# Reading an Interface Residue by Residue: A Minibinder on bS6

The target is the small ribosomal subunit protein bS6 from Arcobacter.

Target sequence: MSKIKHYETMFILKPTLTEEETVAQIENIRAIIEKNGGEIAAFENVGIKELAYEIEKCKRGYYYVIYFRGNPSGIAEIERNYRINENLIRFIFIKYDSKKEVASWTKMSEEAAKKASK

Starting binder sequence: GPVEEAIRFAREALRLAEEDPEAFARLVDERMAQSLKLPAPVNRATSAANMSEPGDYSALRAYLESLQ

In silico complex, binder last:
Amino acid sequence: MSKIKHYETMFILKPTLTEEETVAQIENIRAIIEKNGGEIAAFENVGIKELAYEIEKCKRGYYYVIYFRGNPSGIAEIERNYRINENLIRFIFIKYDSKKEVASWTKMSEEAAKKASK
Amino acid sequence: GPVEEAIRFAREALRLAEEDPEAFARLVDERMAQSLKLPAPVNRATSAANMSEPGDYSALRAYLESLQ
Repeated sequence: MSKIKHYETMFILKPTLTEEETVAQIENIRAIIEKNGGEIAAFENVGIKELAYEIEKCKRGYYYVIYFRGNPSGIAEIERNYRINENLIRFIFIKYDSKKEVASWTKMSEEAAKKASK
Repeated sequence: GPVEEAIRFAREALRLAEEDPEAFARLVDERMAQSLKLPAPVNRATSAANMSEPGDYSALRAYLESLQ
């Protein structure tokens, strides 16, 4: 591991998942990140929201955000695992590189941690 | 650069949100699918657009303002 980077991932789970299935999927996603060298800094349950694109009217999903640190070498495998997961409707990865960007990542991850503890 | 690219994306997304919601949705989805190939400012704008609810794009507007 030559260099640790700051990442954010937002992912959206199918609205048809039960509470139990949703918890299992979140734990699976956390495990995938950790198995590939990621250290989770914060987790946020954003809630149910309307999707950004219209495929079917009023289509929704469960939105979550994870802030983690990890080696860039592991990110492709994490994405591959997201891509093959049929319960993930959409996802995004954001790598924070510059000092200013890392400062933003830090602020957002701390805010997410505060919401989770409320 | 990446900031200018993010500004262009955010402006286009806000315009489409008003004028053509289906095109807005396609633009956002396409950018999310390419996130590992895009710089952080663009991905932050994309995420802000995706986190928006119909009729409430304040998060995307706030991010655009923060860029310049």

Every structure here is modelled, and whether an edit raises, lowers or preserves binding is likewise a computed judgement, not a measurement.

## The start of helix 3 and the Tyr53 edge

Is predicted binding to the target preserved when we change alanine 40 to lysine? Binder Ala40 sits on helix 3, where its small side chain rests against target Glu101.

Prediction: No, it is greatly reduced, and the starting design remains the reference. The model gives no reliable placement for Lys40, so its new contacts cannot be read. Lysine and Glu101 carry opposite charges, so charge offers no obvious explanation; the extra bulk may be the problem, though that is only an inference.

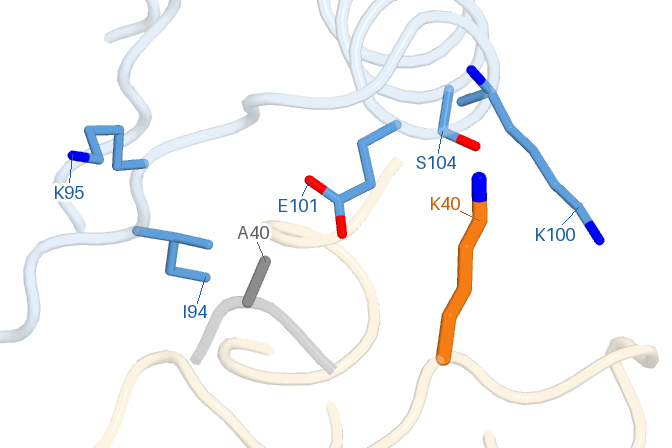
Alanine 40 to lysine, laid onto the earlier pose, with the old side chain gray, the new one orange and target residues including Lys100 and Glu101 blue. Each close-up shows one of several predicted models, with close polar atoms joined by dashes; some don't hold up in repeat predictions, and the text doesn't count them.

Would a triple mutant hurt the binder's predicted grip? The edits are arginine 26 to lysine, valine 28 to phenylalanine and proline 54 to glutamate. On helix 2, binder Arg26 and Val28 have no steady target contact. In the loop after helix 3, binder Pro54 lies against target Glu50.

Prediction: Yes, it would weaken binding by a large margin, so the reference stays. Phe28 does reach target Tyr53, but binder Asp29 loses its packing there, and Glu54 makes only slight contact with Glu50. Two like charges near each other may contribute, but the three edits came together and none can be singled out.

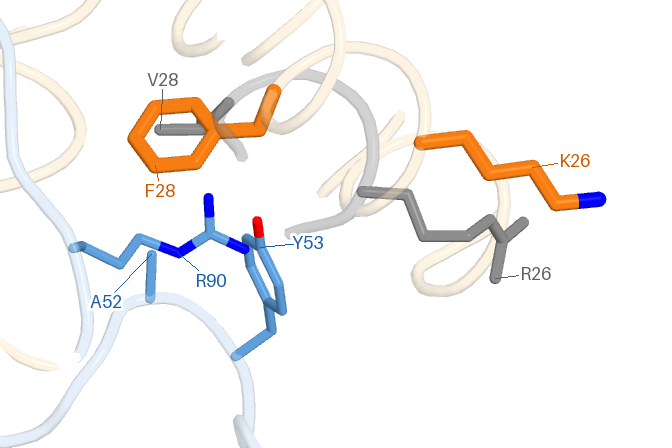
Valine 28 to phenylalanine and arginine 26 to lysine, with target residues Ala52, Tyr53 and Arg90.

## The middle of helix 3

How does asparagine 50 to tryptophan affect this binder compared with the reference? Binder Asn50, on helix 3, only grazes target Met10, Ile12, Ala52 and Tyr63.

Prediction: It probably outperforms the reference, and this mutant becomes the new one. Trp50 covers Met10, Ile12, Leu51, Ala52, Tyr53, Ile55 and Arg90 on the target, while its backbone hydrogen-bonds to Tyr63. The likely reason is that a large, mostly nonpolar side chain suits this largely nonpolar patch better than a small polar one.

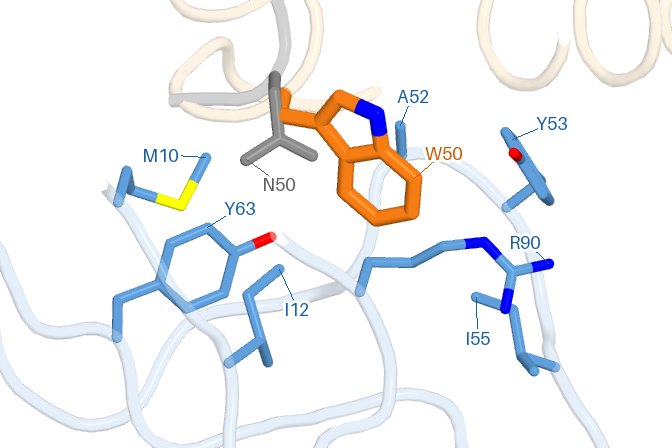
Asparagine 50 to tryptophan, with target residues including Met10, Ile12, Tyr53 and Tyr63.

Compare the reference with a double mutant, methionine 32 to leucine plus tryptophan 50 to serine: which is predicted to bind more tightly? Binder Met32, on helix 2, touches target Arg90 and Phe91. Binder Trp50 makes the broad contacts just described.

Prediction: The reference does, by a large margin, and it is kept. Neither new side chain has a dependable modelled position. Serine is small and polar, so losing tryptophan's nonpolar surface is a plausible cause, but this pair does not separate that edit from the one at 32.

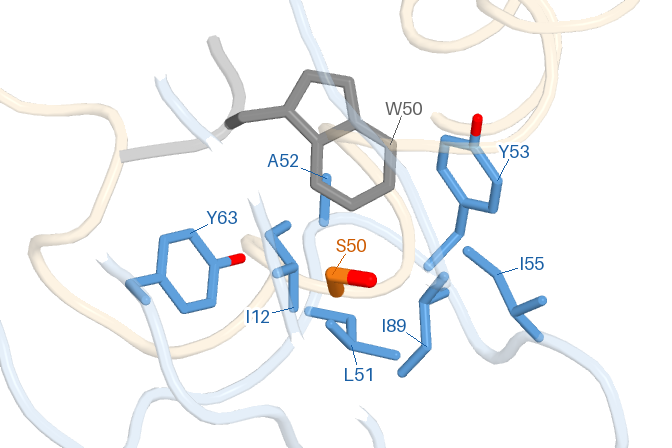
Tryptophan 50 to serine, laid onto the earlier pose, with target residues including Ile12, Tyr53 and Tyr63.

Does pairing serine 35 to glutamine with arginine 44 to lysine leave predicted binding intact? Binder Ser35, on helix 2, meets target Ile92, and its side chain hydrogen-bonds to the backbone of Phe93. Binder Arg44, on helix 3, lies along target Ile94 and Tyr96.

Prediction: No, it badly impairs binding, and the reference does not change. Neither replacement is placed with confidence. Lysine keeps arginine's positive charge, so net charge does not account for the fall, and the contacts cannot tell us which edit matters more.

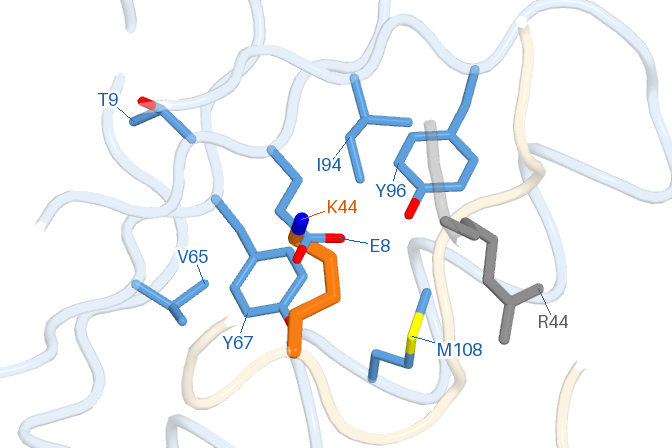
Arginine 44 to lysine, laid onto the earlier pose, with target residues including Ile94, Tyr96 and Met108.

Is predicted binding preserved when serine 47 becomes glutamine and tryptophan 50 becomes valine? Both binder residues are on helix 3. Ser47 lightly brushes target Glu8, Met10, Ile92 and Ile94; Trp50 still spans its wide patch.

Prediction: Preserved and improved; this mutant is the new reference. Gln47 hydrogen-bonds to Glu8 and packs against Met10 and Ile94. Val50 keeps Met10 and the backbone hydrogen bond to Tyr63 but gives up the rest of tryptophan's contacts. Elsewhere, binder Met32 loses Phe91, and binder Asn43 loses a hydrogen bond to the backbone of Phe93. Glutamine's longer polar side chain may help, but the pair leaves the credit undivided.

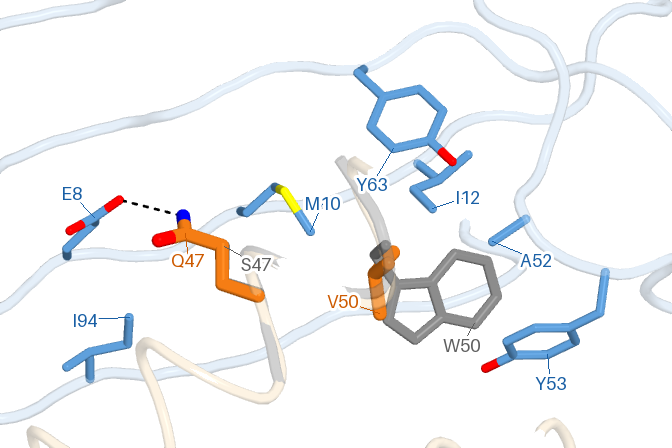
Tryptophan 50 to valine and serine 47 to glutamine, with target residues including Glu8, Met10, Tyr63 and Ile94.

## From Tyr53 to the Ile92 patch

Would alanine 25 to asparagine, glutamine 47 to glutamate and tyrosine 57 to glutamate together hurt the predicted grip? Binder Ala25, on helix 2, packs against target Tyr53. Gln47 has its hydrogen bond to Glu8 and its contacts with Met10 and Ile94. Binder Tyr57, on helix 4, just grazes target Ala52.

Prediction: Yes, it would weaken binding, and the reference holds. Asn25 touches Ala52 and Tyr53, but Glu57 has no steady contact, and binder Phe24 and Val28 both lose Tyr53. Glu47 keeps Met10 and Ile94 yet brings a negative charge close to negative Glu8. That repulsion is a reasonable suspect, not an isolated cause.

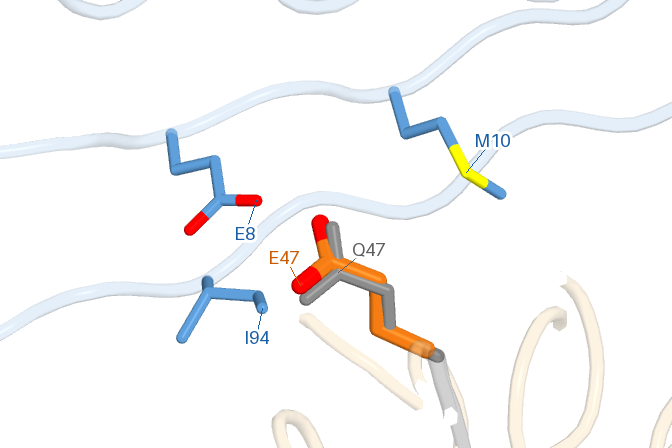
Glutamine 47 to glutamate, with target residues Glu8, Met10 and Ile94.

How does threonine 46 to valine affect this binder compared with the reference? Binder Thr46, on helix 3, rests against target Ile92.

Prediction: It probably matches the reference, which is therefore left as it was. Val46 makes the same contact with Ile92. The two side chains are similar in size, which likely explains the small effect.

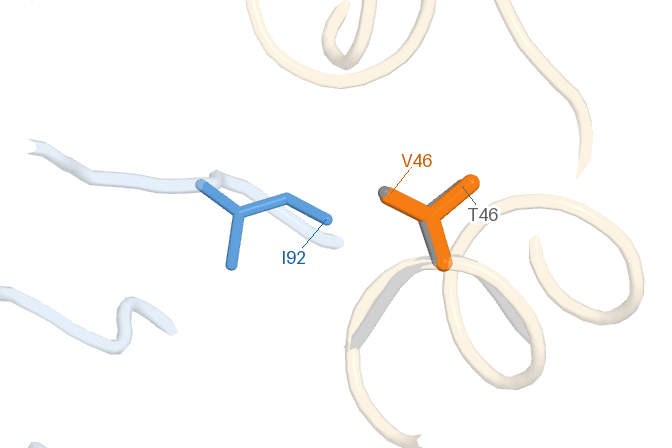
Threonine 46 to valine, with target residue Ile92.

## Leu36 on helix 2

Compare the leucine 36 to proline mutant with the reference: which is predicted to bind the target more tightly? Binder Leu36, on helix 2, fills in against target Ile75, Glu79 and Phe93.

Prediction: The reference does, and it stays in place. Pro36 retains only Glu79. Binder Asn43 gains a hydrogen bond to the backbone of Phe93, but binder Met32 loses Ile92. The loss of nonpolar contact with Ile75 and Phe93 probably outweighs that gain.

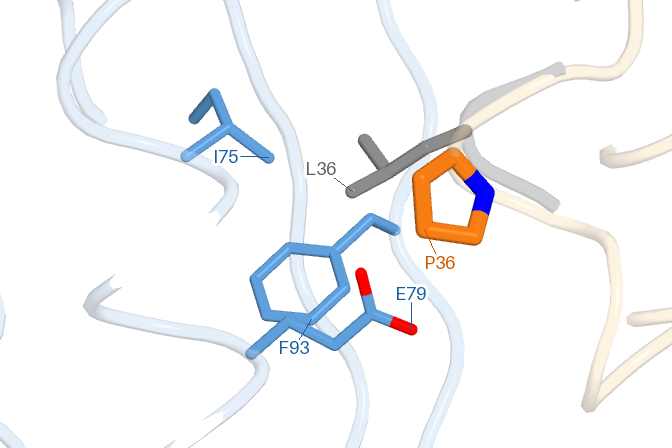
Leucine 36 to proline, with target residues Ile75, Glu79 and Phe93.

Does leucine 36 to histidine leave predicted binding intact? The starting contacts are the same: Ile75, Glu79 and Phe93.

Prediction: No, it impairs binding severely, and the reference survives. His36 packs against Glu79 and hydrogen-bonds to it, and Asn43 again gains its bond to the backbone of Phe93. Ile75 and Phe93 are left without this residue's contact, so a polar gain seems not to repay the nonpolar loss.

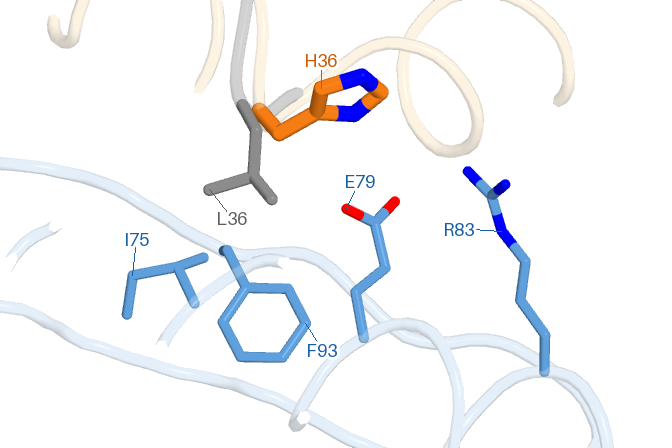
Leucine 36 to histidine, with target residues Ile75, Glu79, Arg83 and Phe93.

## Helix 2, helix 3 and the loop beyond

Is predicted binding preserved when alanine 25 becomes valine and alanine 40 becomes leucine? Ala25 packs against target Tyr53. Ala40 now lies only lightly against target Ile94, Lys95, Tyr96 and Glu101.

Prediction: No, it is reduced, and nothing is carried forward. Val25 still meets Tyr53, and Leu40 gains firmer contact with Tyr96 and Glu101. Around them, however, binder Leu36 trades Glu79 for Tyr7, binder Asn43 loses Ile92 and binder Arg44 loses Tyr96. Added bulk may disturb these neighbours, though the pair does not show which edit is responsible.

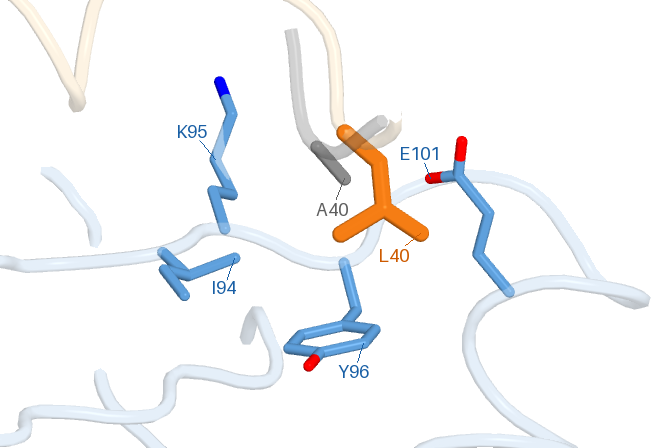
Alanine 40 to leucine, with target residues Ile94, Lys95, Tyr96 and Glu101.

Would aspartate 29 to asparagine with proline 54 to alanine hurt the predicted grip? Binder Asp29, on helix 2, packs against and hydrogen-bonds to target Tyr53 and forms a salt bridge with target Arg90. Pro54 now covers target Glu50, Leu51 and Ala52.

Prediction: Yes, it would weaken binding, so the reference is retained. Asn29 hydrogen-bonds to both Tyr53 and Arg90, but being neutral it cannot keep the salt bridge. Ala54 touches only Ala52, and the backbone of binder Met51 loses its hydrogen bond to Lys49. Either edit could be at fault.

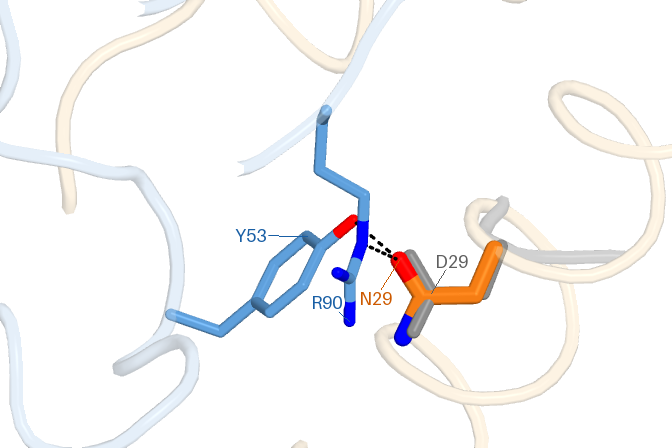
Aspartate 29 to asparagine, with target residues Tyr53 and Arg90.

How does proline 41 to glycine with valine 50 to asparagine affect this binder compared with the reference? Binder Pro41, near the start of helix 3, barely meets target Glu101. Val50 packs against target Met10, with its backbone bonded to Tyr63.

Prediction: It probably underperforms the reference by a wide margin, and is set aside. Asn50 keeps the backbone bond but loses Met10, as does neighbouring Met51; Met32 gains Phe91. A polar side chain likely suits the Met10 patch poorly, although glycine 41 may share the blame.

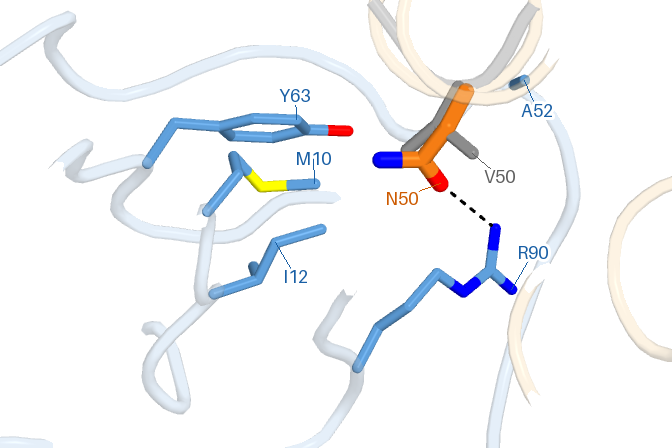
Valine 50 to asparagine, with target residues including Met10, Ile12 and Tyr63.

Compare the reference with phenylalanine 24 to arginine plus arginine 44 to glutamine: which is predicted to bind more tightly? Binder Phe24, on helix 2, packs against target Tyr53. Arg44 lies along target Ile94 and Tyr96.

Prediction: The reference does, by a large margin, and it stands. Arg24 has only faint contact with Ala52, and Gln44 only faint contact with Ile94, Tyr96, Ser104 and Met108. Losing the aromatic ring beside Tyr53 is a plausible cost, but both sites weaken together.

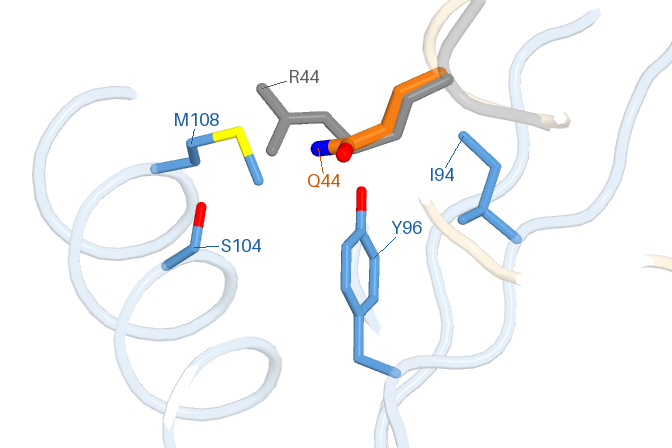
Arginine 44 to glutamine, with target residues Ile94, Tyr96, Ser104 and Met108.

Does alanine 49 to lysine leave predicted binding intact? Binder Ala49, on helix 3, has only marginal contact with target Ala52.

Prediction: No, it impairs binding heavily, and the reference is unchanged. Lys49 has no trustworthy modelled position. So little contact was there to lose that the interface does not explain the size of the drop.

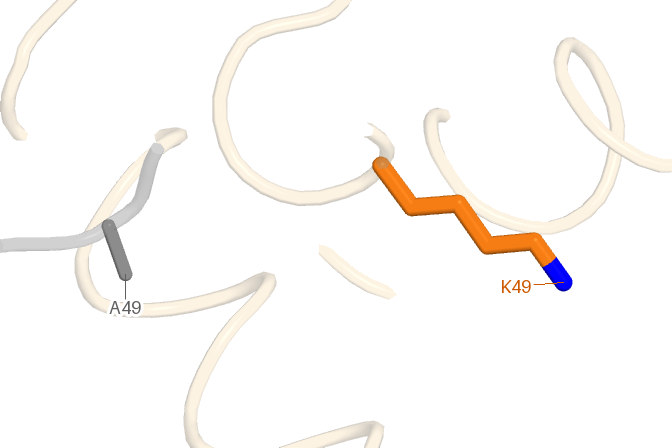
Alanine 49 to lysine, laid onto the earlier pose, with no target residue close enough to be drawn.

Is predicted binding preserved with valine 28 to glutamine, asparagine 43 to leucine and proline 54 to valine? Val28 now packs against target Tyr53, Asn43 against Ile92 and Ile94, and Pro54 against Glu50, Leu51 and Ala52.

Prediction: No, it is greatly reduced, and the reference remains. The binder shifts on the target. Gln28 keeps Tyr53, Leu43 keeps only Ile94, and Val54 keeps only Ala52. Binder Gln47 also loses Ile94, and the backbone of Met51 loses its bond to Lys49. With three edits and a moved pose, no single cause can be named.

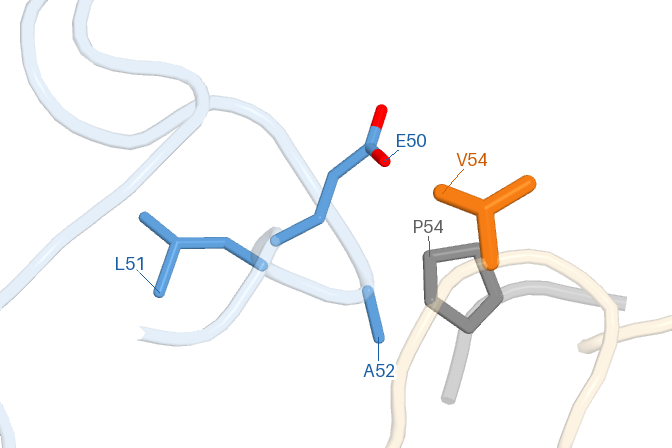
Proline 54 to valine, with target residues Glu50, Leu51 and Ala52.

## The nonpolar core and its borders

Would methionine 32 to leucine, threonine 46 to valine and valine 50 to leucine hurt the predicted grip? Met32 touches target Arg90 and Ile92, Thr46 touches Ile92, and Val50 touches Met10 while its backbone bonds to Tyr63.

Prediction: No, it would improve it, and this triple mutant becomes the reference. Leu32 and Val46 preserve the old contacts. Leu50 keeps Met10 and the backbone bond, and adds Ile12 and Tyr53. That extra nonpolar contact may account for the gain, but the edits were not separated here.

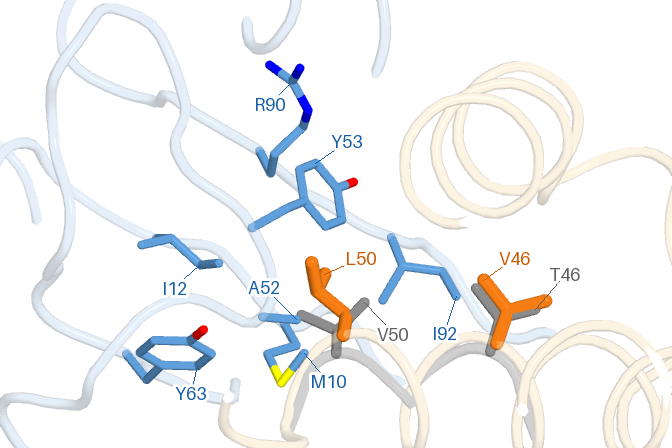
Valine 50 to leucine and threonine 46 to valine, with target residues including Met10, Ile12, Tyr53 and Ile92.

How do leucine 36 to lysine, alanine 40 to glutamate and alanine 49 to leucine together affect this binder compared with the reference? Leu36 contacts Ile75, Glu79 and Phe93; Ala40 lightly touches the stretch from Ile94 to Tyr96 and Glu101; Ala49 grazes Ala52.

Prediction: It probably falls far short of the reference, which is kept. Lys36 gains a salt bridge with Glu79 and keeps Ile75, but loses Phe93. Glu40 reaches Tyr96 and Glu101, and Leu49 still only grazes Ala52. Nearby, Leu50 loses Ile12 and Tyr53, and Pro54 loses Leu51, while Tyr57 gains a hydrogen bond to the backbone of Ala52. Like charges at Glu40 and Glu101 may hurt, without being the proven cause.

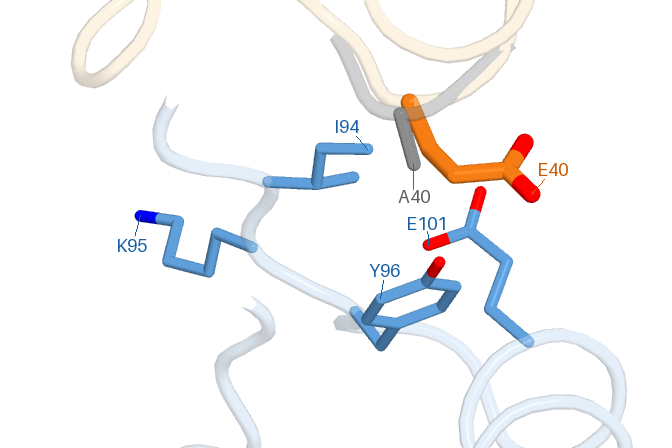
Alanine 40 to glutamate, with target residues Ile94, Lys95, Tyr96 and Glu101.

Compare the reference with leucine 32 to phenylalanine plus serine 52 to glycine: which is predicted to bind more tightly? Leu32 packs against target Arg90 and Ile92. Binder Ser52, in the loop, skims Glu50, Leu51 and Ala52.

Prediction: The reference does, by a large margin, and it is not replaced. Phe32 touches Glu79, Phe91, Ile92 and Phe93, and Gly52 forms a backbone-to-backbone hydrogen bond with Ala52. Yet the pose shifts: Asp29 loses its contacts with Tyr53, and Val28 does too. New bonds, including one between Arg44 and Glu8, do not rescue the prediction. Phenylalanine's bulk may be a factor, but glycine 52 changed as well.

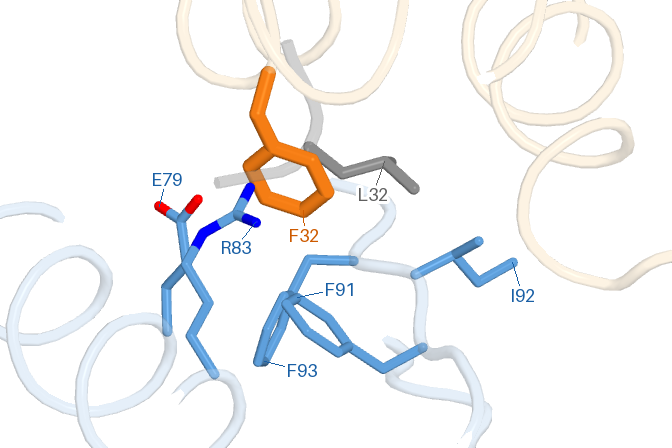
Leucine 32 to phenylalanine, the old binder laid onto the new pose, with target residues including Glu79, Arg83, Ile92 and Phe93.

## The complete interface

The overall best is the mutant carrying leucine 32, valine 46, glutamine 47 and leucine 50. It is predicted to be far better than the starting design.

Final binder sequence: GPVEEAIRFAREALRLAEEDPEAFARLVDERLAQSLKLPAPVNRAVQAALMSEPGDYSALRAYLESLQ

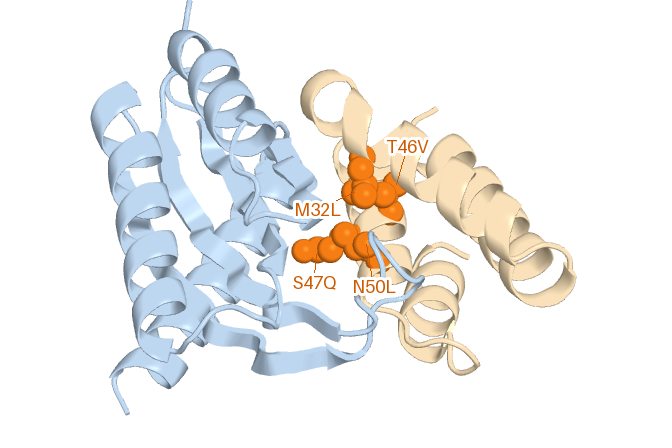
The whole final complex, target pale blue and binder pale orange, with side chains that differ from the start shown as orange spheres.

## What this target wants from a binder

The predictions favor a nonpolar side chain at binder position 50, facing target Met10, Ile12 and Tyr53. Tryptophan beat asparagine there on its own; valine and then leucine did well in combinations, while mutants with serine or asparagine fared badly. Position 36 wants leucine against Ile75 and Phe93: proline and histidine each failed alone, and lysine failed in company.

Keep position 40 small, since lysine failed alone and larger leucine and glutamate failed in combinations. Position 49 also favors alanine, though why is unclear. Position 46 tolerates threonine or valine beside Ile92. Leucine at 32 appears in the best design, but its own effect is unsettled.

At the polar borders, the evidence is suggestive because the edits were mixed. It favors glutamine at 47 near Glu8, aspartate at 29 for Arg90, and arginine at 44 along Ile94 and Tyr96. Phenylalanine 24 beside Tyr53, serine 35 at Phe93 and proline 54 over Glu50 to Ala52 also look worth keeping. Be wary of negative charge near Glu8 or Glu101, and of trading nonpolar contact for a single new polar bond.